User: The target is UPF0102 protein HMPREF1484_00109 from Dermabacter.

Target sequence: MTITTEVDTRGADTLSTKKLGNLGEDIAADILTRAGYEILERNFSTRHGEIDIVALDGDTLVFIEVKTRRSLVMGSAVEAVDSRKVRKLRTMIGAYFLERSPQHSGVRLDAFGVFVMPGGHVDVTHLKAVGS

Starting binder sequence: MEKEFKEVAKEVDERFELEFVRRKGGFIYVYIYYMDKNGDIKNFVVLLPISFSKEEQKEELKKQAKNYLKKRQ

Reply: All structures and mutation effects here are inferred from computational predictions, not measured.

User: In the computational model, does the binder mutation R72H tighten or loosen the complex?

Reply: Neither; the modelled complex is about as tight as before. In the binder's second helix, R72 rests against target M74 and forms a salt bridge with target D123. Histidine replaces these with a hydrogen bond to D123, while binder F52 picks up target T9, perhaps compensating. The starting design remains the reference, the best so far.

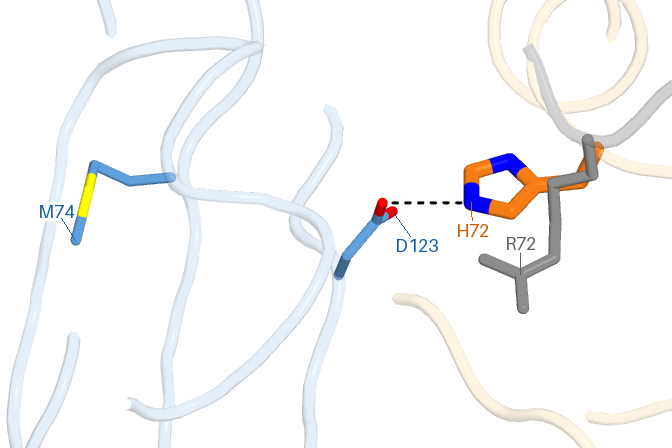
R72H near target M74 and D123, with the old side chain gray, the new one orange and target residues blue. In every panel, a dashed line is a polar contact in that particular model; the discussion ignores those that don't recur across predictions.

User: How does G26K/L47M/Y68N look for binding?

Reply: Poor; predicted binding deteriorates. In the reference, binder loop residue G26 has no steady partner, L47 on the third strand lies against target A12 and L23, and Y68 on the second helix meets target H121. The candidate cannot be placed reliably, and no single mutation can be blamed.

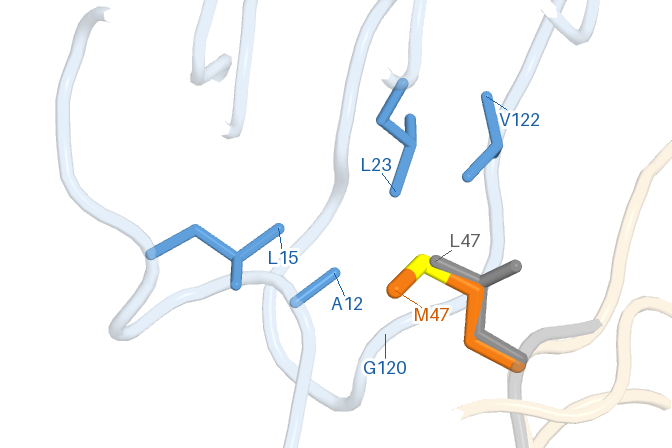
L47M overlaid on the reference pose, near target A12, L23 and V122.

User: Would Q64Y disrupt binding?

Reply: Yes, predicted binding is disrupted. Q64, on the binder's second helix, hydrogen-bonds to the backbone of target G119 and H121 and nestles against G119 and G120. With tyrosine the pose is uncertain; its bulky ring probably cannot reproduce the amide's close fit.

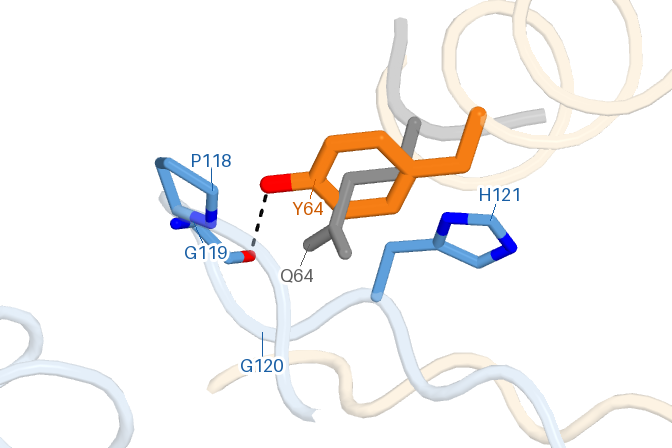
Q64Y beside target G119, G120 and H121.

User: Which direction does binding move with V45E?

Reply: Downward, in the prediction. Binder V45 pairs its backbone with target V122, joining the third strand to a target strand. Glutamate gives no dependable pose, plausibly because it puts a charge among nonpolar side chains.

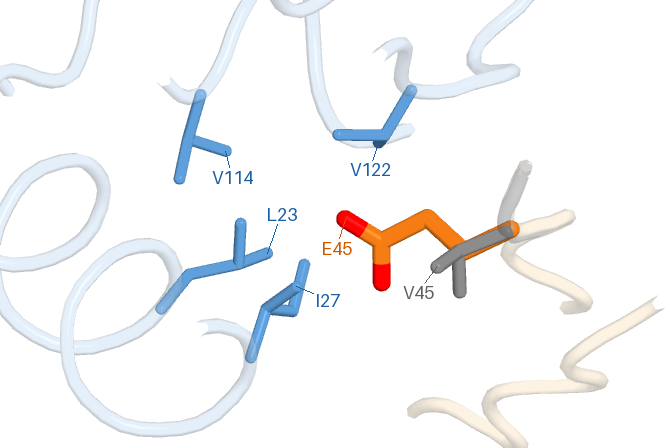
V45E overlaid on the reference pose, near target L23, I27 and V122.

User: Would F52N/Y68E/K71M be worth keeping for binding?

Reply: Yes, predicted binding improves greatly, and this candidate becomes the reference. Binder E68 keeps tyrosine's contact with target H121 and adds a hydrogen bond, despite the like charge of target D123 nearby. On the same helix, M71 extends lysine's contact with target M74 to M117 and P118, a nonpolar patch suited to methionine. Loop position 52 has no steady contact either way.

The binder also shifts: its N43 pairs backbones with target V124, its F44 meets target H121 and D123, and its E19 loses a salt bridge to target R34. This candidate alone cannot show which mutation is responsible.

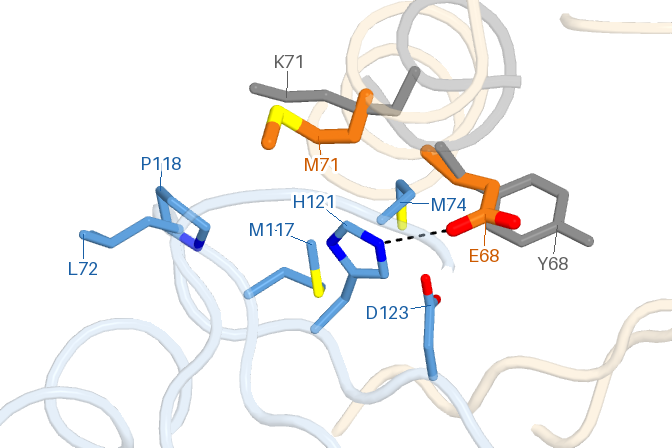
K71M and Y68E with target M74, M117, P118, H121 and D123.

User: Any binding benefit from E19A?

Reply: None. It's a large predicted liability. E19, on the binder's first strand, only grazes target R34 in this reference, yet alanine leaves the pose unresolved. So faint a contact hardly explains the loss, though longer-range charge attraction may matter.

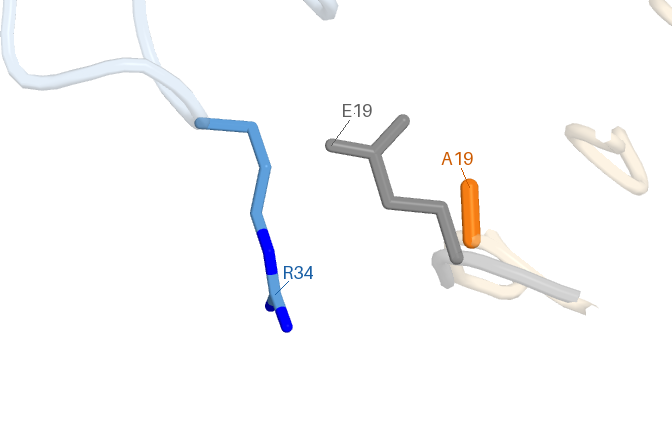
E19A overlaid on the reference pose, beside target R34.

User: Does E19M/F20N/S51A tighten or loosen the modelled complex?

Reply: It loosens the modelled complex considerably, leaving no reliable placement. The binder gives up both the E19 charge and the neighboring F20 ring, which lies against target D30 and R34. Its loop residue S51 has no steady partner. The strand mutations are the likelier causes, but their effects cannot be separated.

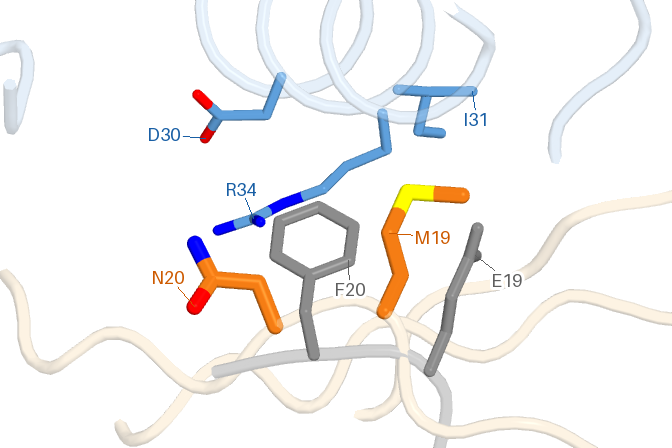
F20N and E19M near target D30, I31 and R34.

User: How does F20M/N67A/E68Y look?

Reply: Very poor; computed binding deteriorates sharply. Binder M20 keeps target D30 but loses R34. On the second helix, A67 drops asparagine's hydrogen bond to the target P118 backbone, and Y68 touches target M74 and H121 without glutamate's hydrogen bond. The contacts gained by binder N43 and F44 also vanish. Any of these losses could contribute, and new packing by binder F27 and L47 apparently cannot offset them.

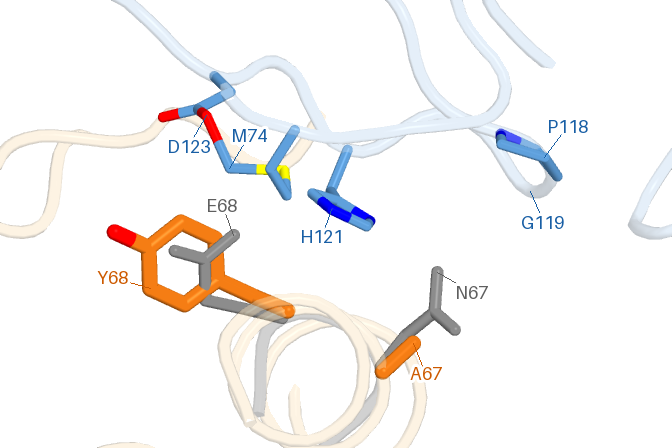
E68Y and N67A near target M74, P118 and H121.

User: Would E19W/E60K/R72Y disrupt binding?

Reply: Yes, severely, according to the prediction, and the pose becomes uncertain. The candidate removes the binder's negative charge near target R34 and its salt bridge to target D123. It also reverses the charge of second-helix E60, which only brushes target G119. Lost charge pairing is a plausible cause.

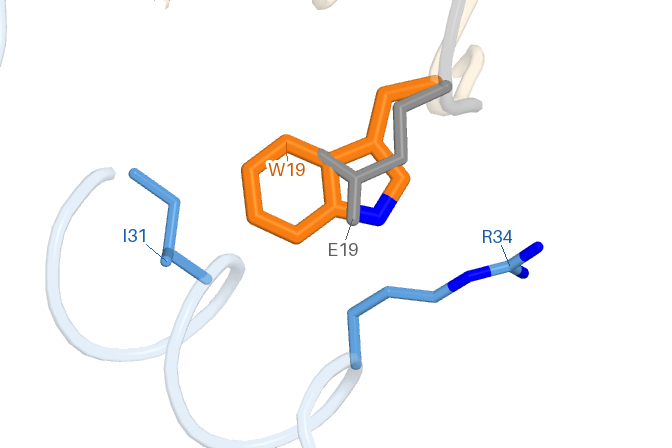
E19W overlaid on the reference pose, near target I31 and R34.

User: Which way does binding move with R22D/L47Q/N52E?

Reply: Steeply downward in the model, with no trustworthy pose. Binder R22, on the first strand, lightly touches target D30, which aspartate might repel. Binder L47 skims target L23 and V122, nonpolar neighbors less suited to glutamine. Loop residue N52 has no lasting contact. Each mutation's share is unknown.

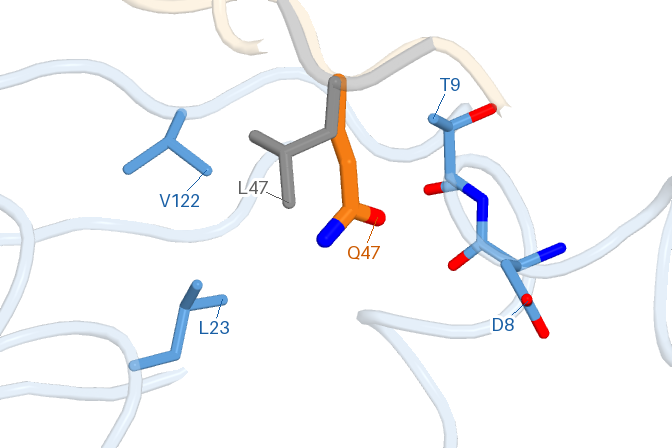
L47Q overlaid on the reference pose, near target L23 and V122.

User: If R22K were adopted, would it be worth keeping?

Reply: Yes, predicted binding improves, and R22K joins the reference. Where arginine only grazes target D30, lysine settles against it and forms a salt bridge. The pose shifts, restoring the bridge from binder E19 to target R34 and bringing binder F27 onto target G11 and A12. Some contacts go, including hydrogen bonds from binder N43 to target V124 and binder Q64 to target G119. The shorter cation may suit this arrangement better.

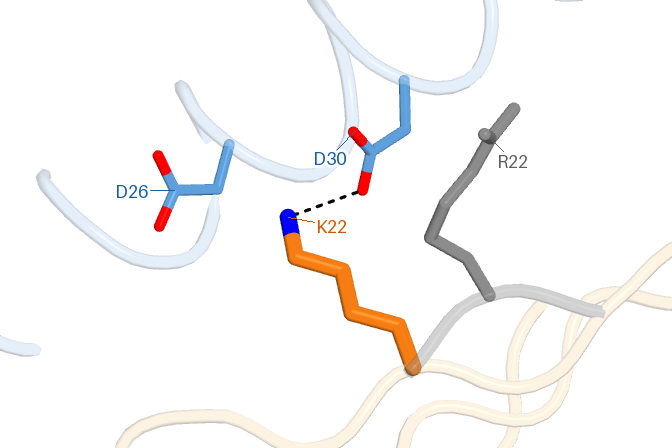
R22K beside target D26 and D30.

User: Any binding benefit from M71I?

Reply: None; it's a predicted liability. Both side chains touch target M74, so the contacts don't explain the decline. Flexible methionine may fit this helix position better than branched isoleucine.

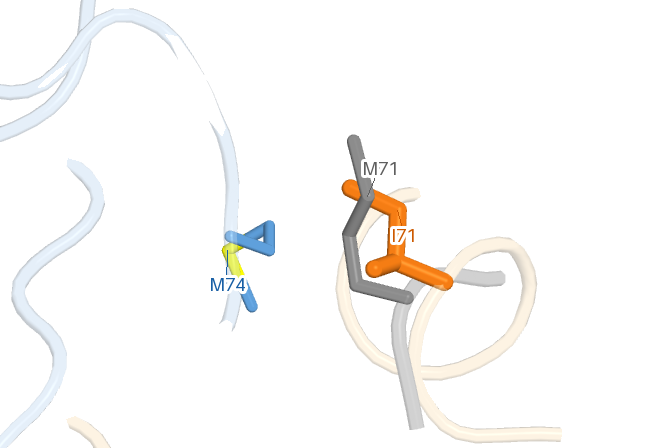
M71I beside target M74.

User: In the model, does K70R tighten or loosen the complex?

Reply: Neither; the modelled complex is essentially unchanged, and the reference keeps K70. Neither residue engages the target steadily from this second-helix position, and the charge stays the same.

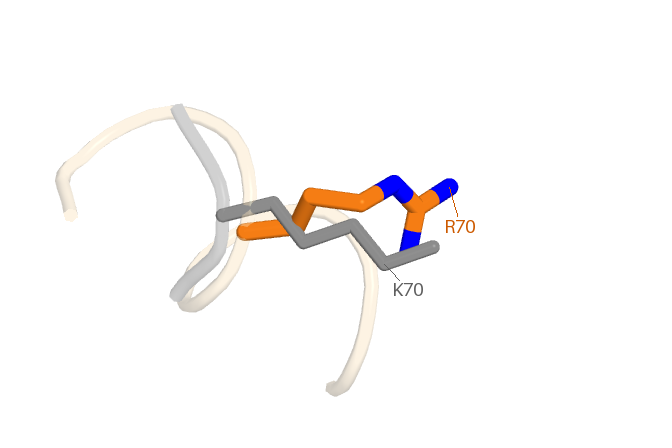
K70R, with no target residue close enough to draw.

User: How does K22R/N67A/E68Y look for binding?

Reply: Poor; predicted binding falls a long way. Binder R22 retains the salt bridge to target D30, and position 67 only brushes target H121 before and after. Y68 loses the hydrogen bond to H121, and binder F27, V45 and L47 each lose some packing. Position 68 is a suspect, though this candidate does not isolate it.

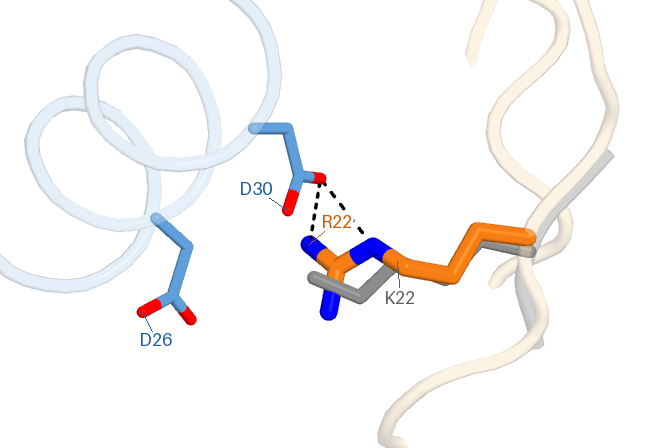
K22R near target D26 and D30.

User: Would E19A disrupt binding in the current reference?

Reply: Yes, predicted binding is badly disrupted. Binder E19 now lies against target R34 and forms a salt bridge that alanine cannot make, and the candidate has no convincing pose. Large losses in both backgrounds suggest that an acidic side chain matters here.

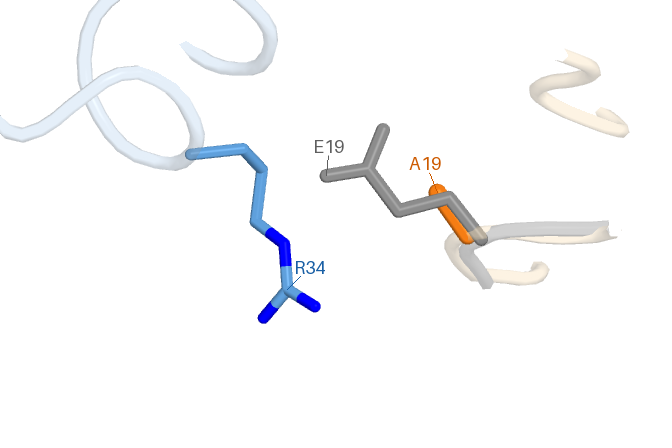
E19A superimposed on the reference pose, next to target R34.

User: Which direction does binding move with E68Y alone?

Reply: Far downward, as computed. Tyrosine still rests on target H121 but lacks glutamate's hydrogen bond. The third strand suffers too: binder V45 loses its packing against target V122, and binder L47 loses its packing and backbone pairing with target G120. Glutamate may help seat that strand by anchoring the helix. This reversal suggests that Y68E contributes to the earlier gain from F52N/Y68E/K71M.

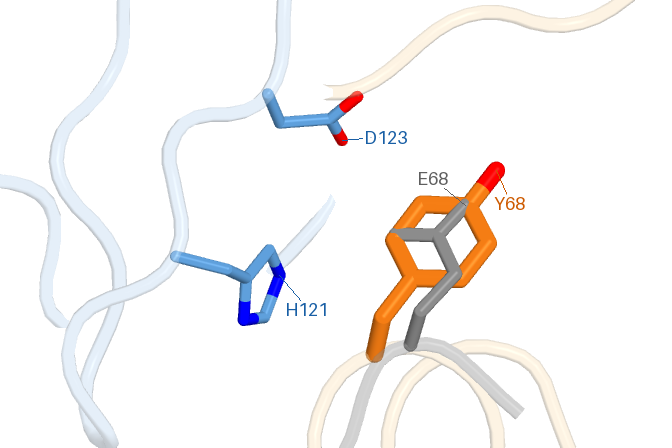
E68Y near target H121 and D123, with the reference binder overlaid on the new pose.

User: Would M71E be worth adopting?

Reply: No, predicted binding declines steeply, and the binder's placement becomes unclear. Binder M71 leans on target M74, a nonpolar contact that a carboxylate probably serves poorly. The added charge may also repel binder E68.

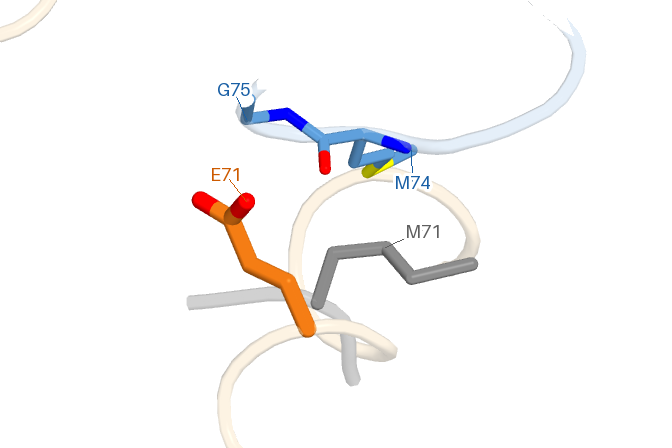
M71E near target M74 and G75.

User: Any binding benefit from V45S?

Reply: None. It's a major predicted liability. Binder V45 now sits against target I27 and V122 while pairing backbones with V122. Serine could in principle keep that pairing, yet yields no reliable pose. Together with V45E, this suggests that the nonpolar side chain itself is needed.

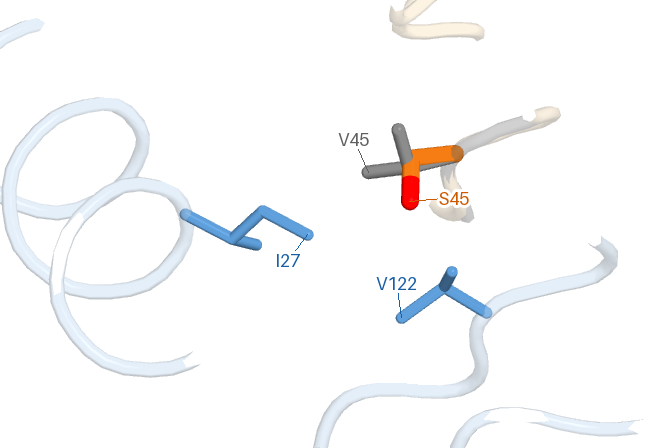
V45S overlaid on the reference pose, near target I27 and V122.

User: Does N43I tighten or loosen the modelled complex?

Reply: It tightens the modelled complex and joins the reference. On the binder's third strand, N43 scarcely reaches target V124, whereas isoleucine fits against both target I31 and V124, probably extending the hydrophobic surface beside binder V45. Binder Q64 also gains a hydrogen bond to target H121.

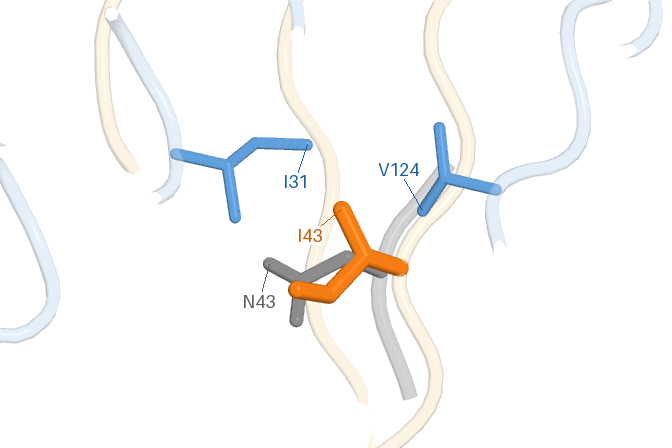
N43I beside target I31 and V124.

User: Which design is best overall, and what does this target want from a binder?

Reply: The best carries R22K/N43I/F52N/Y68E/K71M. It is predicted to bind far better than the start, with a confidently modelled interface.

Final sequence: MEKEFKEVAKEVDERFELEFVKRKGGFIYVYIYYMDKNGDIKIFVVLLPISNSKEEQKEELKKQAKNELKMRQ

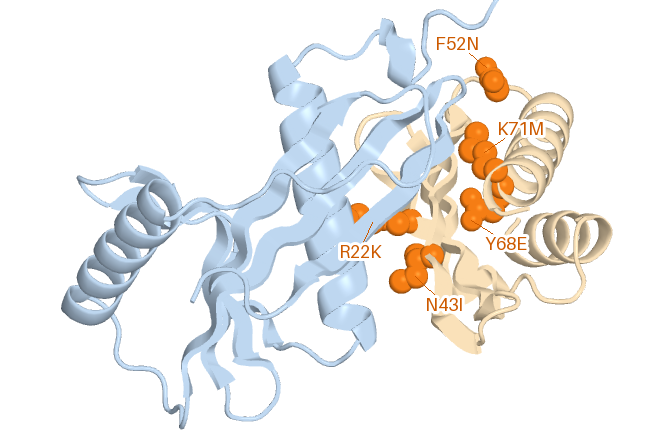
The whole final complex, with the target pale blue, the binder pale orange and side chains that differ from the start as orange spheres.

The predictions favor a binder strand that pairs with the backbone of target G120 and V122 and carries nonpolar side chains: I43, V45 and L47 cover target L23, I27, I31, V122 and V124. Beside them, the binder's aromatic F20, Y29 and Y31 lie along the target helix, and F27 meets target G11, A12 and L15, though none of these rings is tested alone.

They also favor complementary charges, with binder E19 facing target R34, and binder K22 and K24 facing target D30 and D26. On the binder's second helix, they favor hydrogen bonds from Q64 and E68 to target H121, methionine at 71 against target M74 and M117, and a partner for target D123 at 72, where arginine and histidine fare similarly.

They argue against polar or charged residues at binder position 45, removing the acid at 19, tyrosine at 64 or 68, and isoleucine or glutamate at 71.